The target is the nucleoid-associated protein CMJ74_08925 from Planctomycetia.

Target sequence: MFKGIGDLAGMLKQAQSMGSRMKEMNEQLSAMRATGNAGGGLVEVEVNGLGEMTRISIDPTLLEKKDLELIEDLVPAATNAALQKAKQQQARTMQDLAGGMDIPGLSDAINSLGDPSGNVPPASES

Starting minibinder: DKKITAESIADGLKAAYDEFLDARARRGDDDDDDDDDDLDAERMRQALRRAIRRLVEEYERQANA

Predicted starting complex, target first:
Amino acid sequence: MFKGIGDLAGMLKQAQSMGSRMKEMNEQLSAMRATGNAGGGLVEVEVNGLGEMTRISIDPTLLEKKDLELIEDLVPAATNAALQKAKQQQARTMQDLAGGMDIPGLSDAINSLGDPSGNVPPASES
Amino acid sequence: DKKITAESIADGLKAAYDEFLDARARRGDDDDDDDDDDLDAERMRQALRRAIRRLVEEYERQANA
Repeated sequence: MFKGIGDLAGMLKQAQSMGSRMKEMNEQLSAMRATGNAGGGLVEVEVNGLGEMTRISIDPTLLEKKDLELIEDLVPAATNAALQKAKQQQARTMQDLAGGMDIPGLSDAINSLGDPSGNVPPASES
Repeated sequence: DKKITAESIADGLKAAYDEFLDARARRGDDDDDDDDDDLDAERMRQALRRAIRRLVEEYERQANA
């Protein structure tokens, strides 16, 4: 999870370089995926942490209904939901990145806030 | 009969979203409004709605041909 102080000094030097910090953040954001749904899952949108759409899925039954107004409502709603989830994951990734930089004591503080038992995302699904 | 699939509509919507992002990047340099987030969301919605209208109309044309 974390490395010794010697690696911290090396990472600090690299992190002080603007190019290195930007590259690491872009790689993590580009690798993130967040999905949003609308219409009970009839439309699903996947974005990355940069806000780019990586995938959109439309249930074929939605097309069979040919309800243009419904499609026009569901697609932007799913896209917005995905972007909101990506925003939340960006915040988590920034906290994890700070802990991954191997700052002594920081991992303990983040774990206390990072909700080893307080975070209950599955409770939203029953 | 061959129909436009949800995948082909998805491809078109991705392209429209990419155009929205491109247009936002060009406009964002000039935009200092306080309600920028609300305006971006509305522009995104309108861009996606226009693309959906075009793609569904093409879907219906192909189904009628």

All structures here are models, and the effects on binding are predictions that no experiment has tested.

## Variant 1: A41->R/R45->E

Both mutations lie in the binder's second helix, where A41 makes no steady contact and R45 rests on target P76. The pair is expected to help, and this becomes the working design. R41 reaches target N80, while E45 keeps the P76 contact and adds a hydrogen bond to N80. Engaging that polar amide probably explains the gain, though neither mutation can be credited alone.

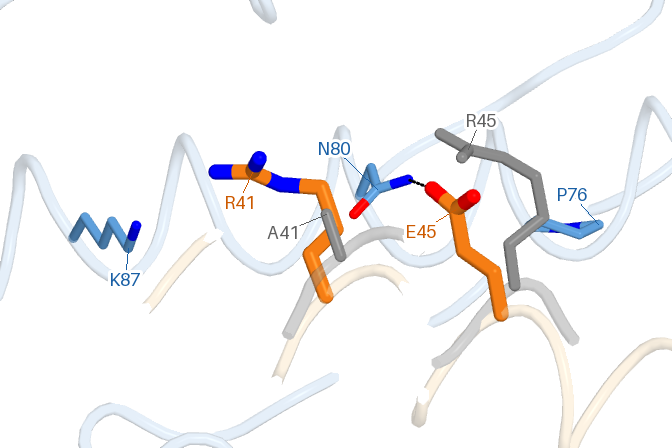
A41->R/R45->E beside target P76, N80 and K87, with old side chains gray, new ones orange and target residues blue. In every panel, a dashed line is a polar contact in that particular model; the description keeps to bonds found in a majority of the models.

## Variant 2: Y17->V/L48->I

Y17, in the binder's first helix, hydrogen-bonds to the backbone of target G51 and lies against E52 and M53. Binder L48, in the second, touches target V75 and T79. The predicted effect is strongly negative, with no reliable binding pose. Valine lacks tyrosine's reach and hydroxyl, and both replacements are beta-branched, which may suit the helices less well.

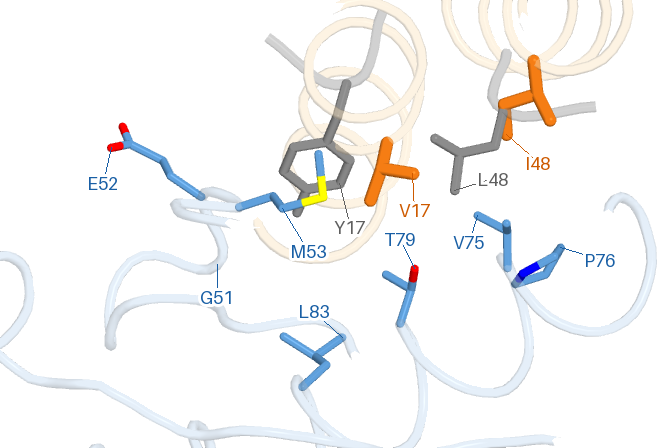
Y17->V/L48->I with target G51, E52, M53, V75 and T79.

## Variant 3: E45->D/L48->I

Binder E45 contacts target P76 and N80, while L48 sits against V75 and T79. This combination is predicted to be deleterious. D45 keeps the hydrogen bond to N80 but loses P76, plausibly because it is shorter. I48 touches V75, P76 and T79. Since isoleucine still allows a pose here, Y17->V was probably the larger problem in variant 2.

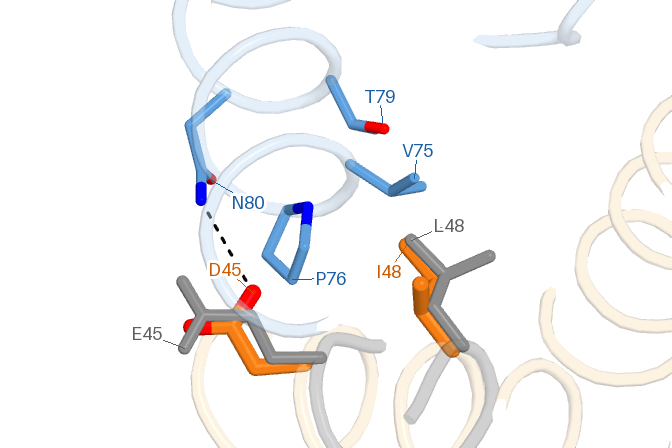
E45->D/L48->I with target V75, P76, T79 and N80.

## Variant 4: L13->R/D18->T

In the binder's first helix, L13 nestles against target I56 and V75, whereas D18 has no steady partner. These mutations are expected to hurt badly, and the complex can no longer be modeled with confidence. The likelier cause is arginine, which brings a long, charged side chain to a hydrophobic patch.

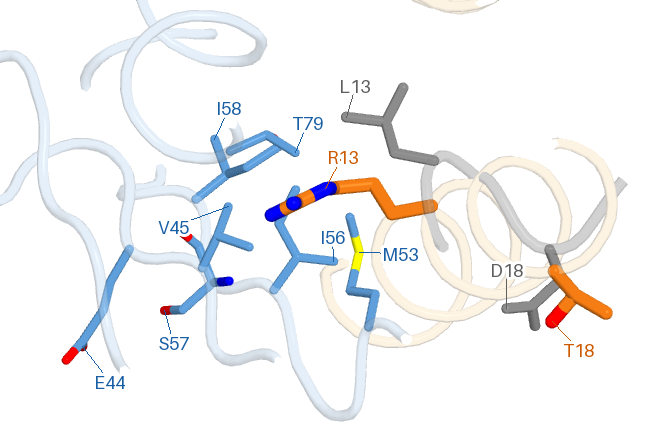
L13->R/D18->T overlaid on the working design's pose, near target M53, I56, I58 and T79.

## Variant 5: A10->G/R49->Q

Binder A10 touches the target strand at I56 and I58, and R49, on the second helix, lies against target E72. The variant is predicted to be highly deleterious and has no dependable pose. Glycine removes a packing methyl group and tends to loosen a helix, while glutamine removes a positive charge beside a glutamate. Either could be responsible.

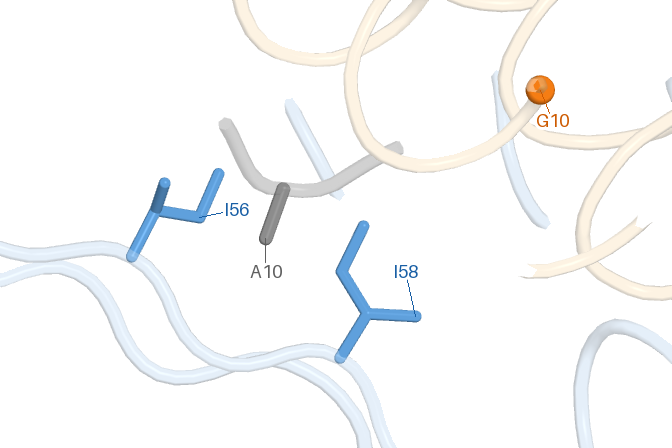
A10->G overlaid on the working design's pose, with target I56 and I58.

## Variant 6: E45->P/R53->E

Binder E45 engages target P76 and N80, and R53, two turns along, forms a salt bridge with target E72. Here the predicted effect is large and negative, leaving the binder's placement uncertain. Proline probably disrupts the helix and cannot replace the side-chain hydrogen bond, while E53 would repel its former partner.

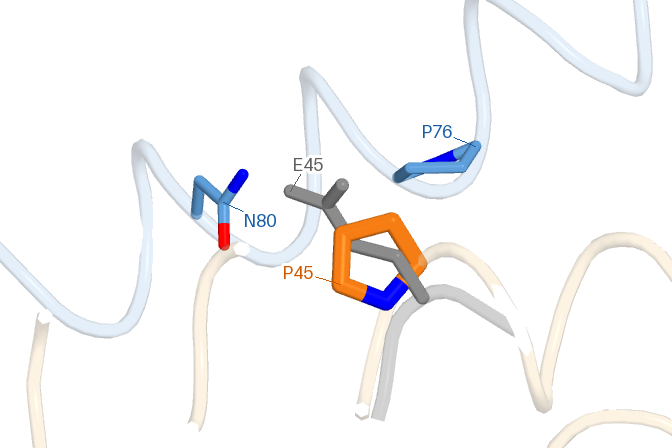
E45->P with target P76 and N80.

## Variant 7: E45->L/L48->M

These mutations replace binder E45, the partner of target P76 and N80, and L48, which meets V75 and T79. They are expected to hurt. L45 still rests on P76 but cannot hydrogen-bond to N80, and binder R41 loses N80 as well. M48 only grazes target M53, V75 and T79. The loss likely reflects the missing N80 contacts, looser packing at 48, or both.

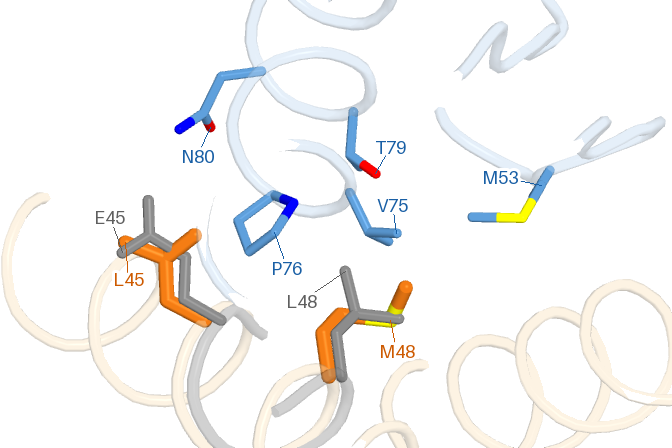
E45->L/L48->M with target M53, V75, P76, T79 and N80.

## Variant 8: K14->P/E60->K

Binder K14 lies across target M53 and T54, while E60, late in the second helix, just brushes target K66. The pair is predicted to be severely deleterious, and no convincing pose emerges. Proline in the middle of the first helix is the main suspect, although lysine at 60 also puts a like charge near K66.

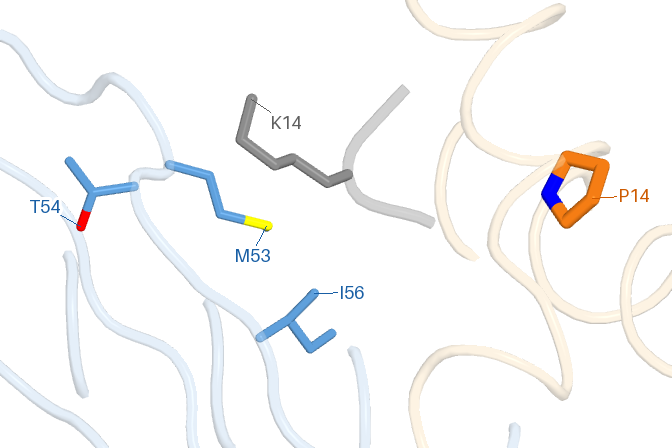
K14->P overlaid on the working design's pose, with target M53, T54 and I56.

## Variant 9: K2->P/E60->I

K2, in the binder's N-terminal loop, has no steady contact, and E60 only skims target K66. The predicted effect is strongly positive, so this becomes the working design. I60 packs against K66, presumably using the lysine's aliphatic stem. Binder V56 also gains target I71, although A10 loses I58. Better nonpolar packing is a plausible explanation, but P2, which makes no steady contact, could contribute by stiffening the loop.

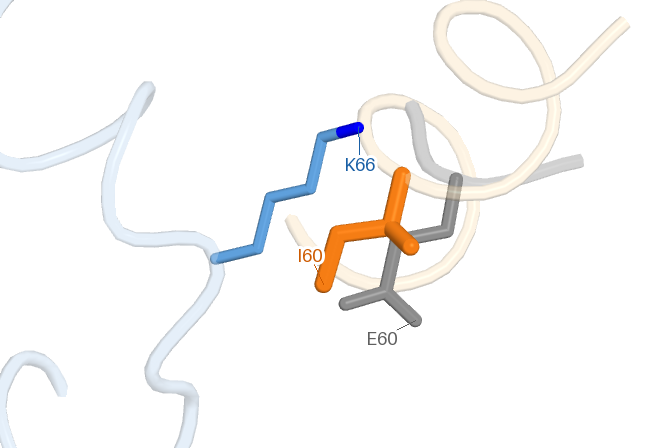
E60->I with target K66.

## Variant 10: Y17->H/I60->E

Binder Y17 bonds to the target's G51 backbone and covers E52, M53 and T79, while I60 leans on K66. Changing both is expected to hurt substantially. H17 retains only M53, and E60 again scarcely reaches K66. Binder R53 and V56 lose target L68 and I71 respectively, though M44 gains L83. Histidine seems too short to stand in for tyrosine, but the reversion at 60 may account for much of the loss.

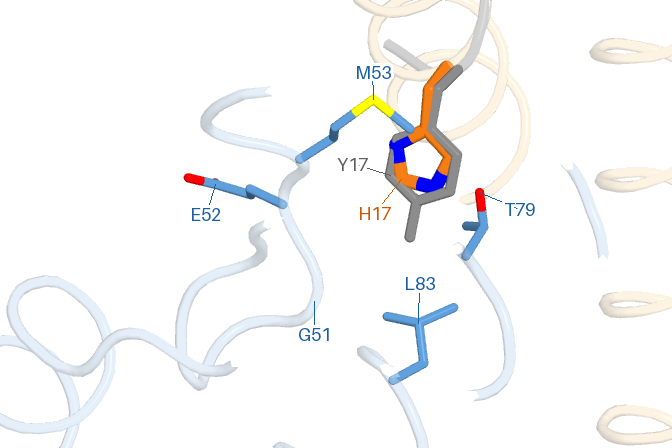
Y17->H with target G51, E52, M53, T79 and L83.

## Variant 11: I9->L/D37->E

I9, in the binder's first helix, touches target L63, and D37, early in the second, is at the edge of contact with target K87. This variant is predicted to be beneficial and is carried forward as the working design. L9 packs on target I58 instead of L63, E37 forms a salt bridge with K87, and binder Y59 picks up K66. Glutamate's extra methylene probably brings the charge within reach, and leucine's shape may fit better against the strand, but their shares are unresolved.

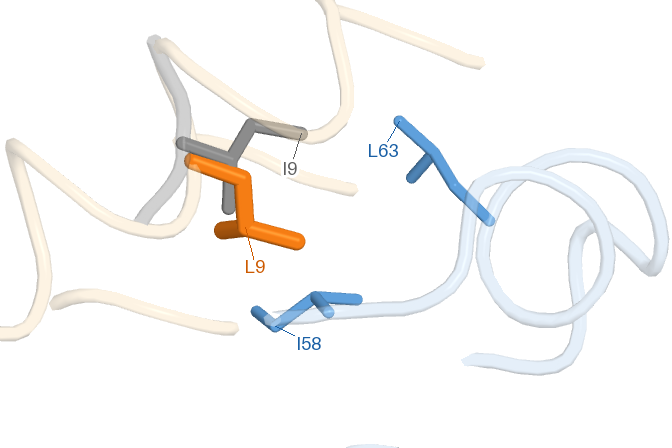
I9->L with target I58 and L63.

## Variant 12: L9->M/R49->Q

Binder L9 rests on target I58, and R49 lies along E72 and P76. The predicted effect is sharply negative, with no trustworthy pose. Flexible methionine may pack less snugly than leucine. R49->Q also accompanied the loss of the pose in variant 5, which casts suspicion on it, though it is paired with another mutation both times.

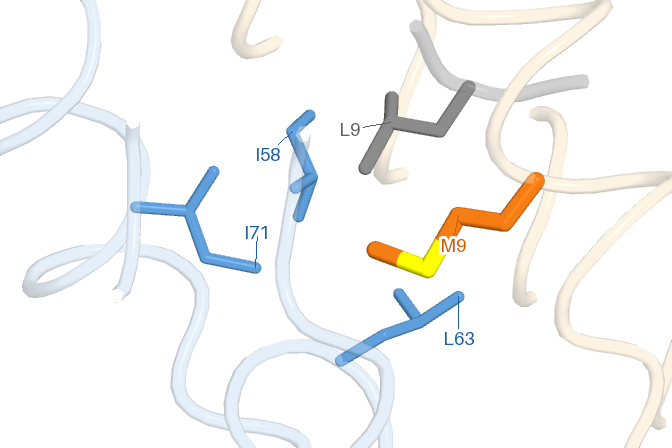
L9->M overlaid on the working design's pose, with target I58, L63 and I71.

## Variant 13: E37->N/I52->Y

Binder E37 pairs with target K87, while I52, in the middle of the second helix, fits against target I71, E72 and V75. The mutations are expected to hurt greatly, and the binder finds no well-defined position. Asparagine cannot make the salt bridge, and tyrosine is probably too bulky for the space that isoleucine fills.

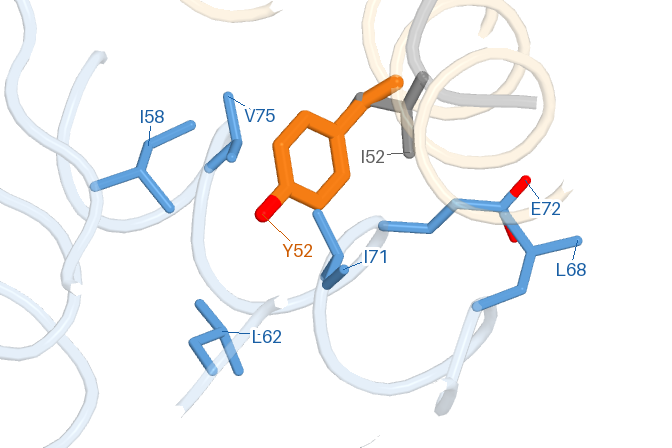
I52->Y overlaid on the working design's pose, with target I58, L68, I71, E72 and V75.

## Variant 14: L9->Y/E57->K

Binder L9 contacts target I58, whereas E57, on the second helix, only brushes target L68. Together the substitutions are predicted to be very deleterious, and the modeled pose is unreliable. Crowding by the aromatic ring at 9 seems the likelier cause, although reversing the charge at 57 may matter too.

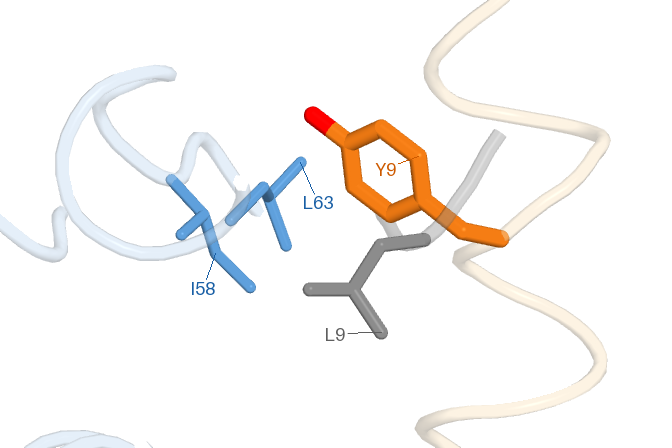
L9->Y with target I58 and L63.

## Variant 15: R41->F/I52->E

Binder R41 meets target N80, and I52 sits among I71, E72 and V75. A large negative effect is predicted, with no credible pose. Glutamate at 52 would bury a charge against hydrophobic residues and next to acidic E72, which probably outweighs placing phenylalanine beside polar N80.

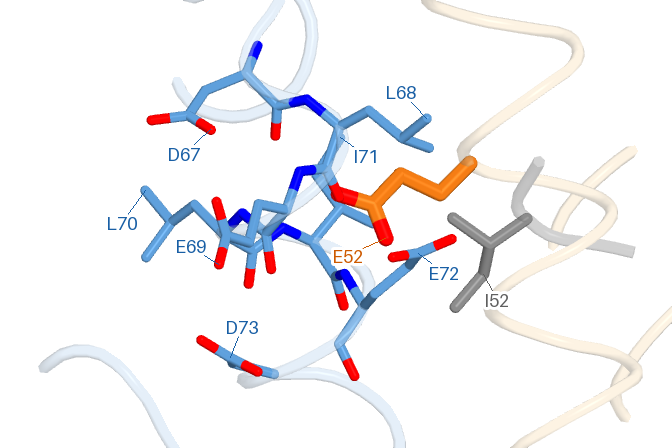
I52->E overlaid on the working design's pose, with target L68, I71, E72 and D73.

## Variant 16: L48->Y/E57->A

Binder L48 presses against target T79, while E57 has only a glancing contact with L68. This pair is expected to hurt severely, and the model cannot place the binder with confidence. Alanine at 57 gives up little contact, so the more likely problem is a tyrosine too large to fit against the target helix.

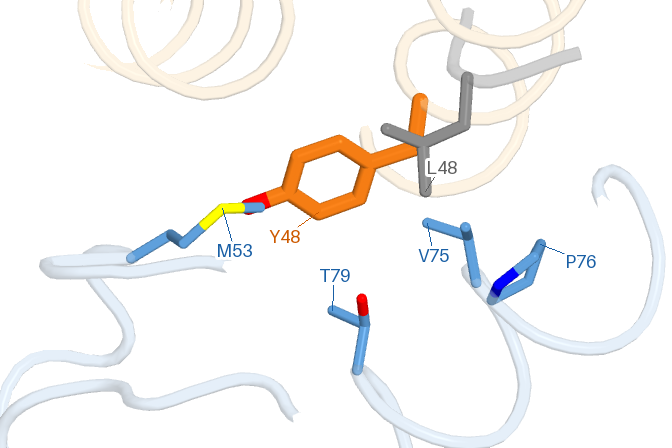
L48->Y with target M53, V75, P76 and T79.

## The final design

The best design overall is variant 11, which carries K2->P/I9->L/D37->E/A41->R/R45->E/E60->I. Its interface is modeled with confidence, and the predicted effect relative to the start is strongly positive.

Final sequence: DPKITAESLADGLKAAYDEFLDARARRGDDDDDDDDEDLDRERMEQALRRAIRRLVEEYIRQANA

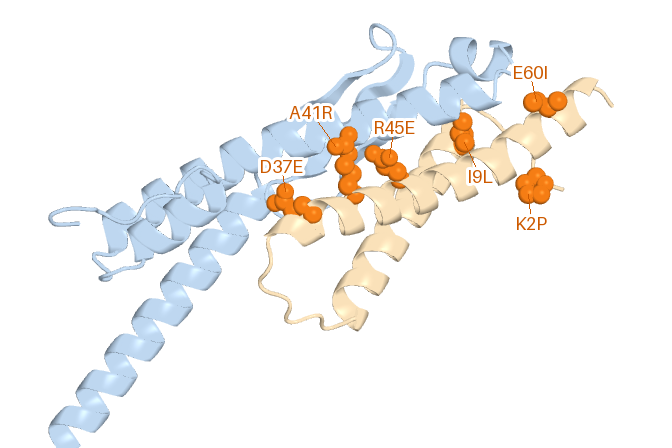
The final complex, with the target pale blue, the binder pale orange and the side chains that differ from the start as orange spheres.

## What the predictions favor

The predictions favor two intact helices presenting closely fitted aliphatic side chains. Binder L9, A10 and L13 cover target I56, I58 and V75, while L48, I52 and V56 follow the target helix across T79, V75, I71 and L68. At binder position 17, tyrosine is preferred, apparently because it both covers target M53 and reaches the G51 backbone. At 60, the favored residue is isoleucine against target K66, even though glutamate would offer the opposite charge.

Around this core, the models favor long polar side chains on the binder: E37 for target K87, R41 and E45 for N80, and arginines at 49 and 53 near E72.

Every variant changes two positions, so single-site preferences remain inferences. With that caveat, the predictions argue against charge at binder positions 13 and 52, aromatic bulk at 9, 48 and 52, smaller residues at 17, loss of positive charge at 49 or 53, and proline or glycine within the contacting helices.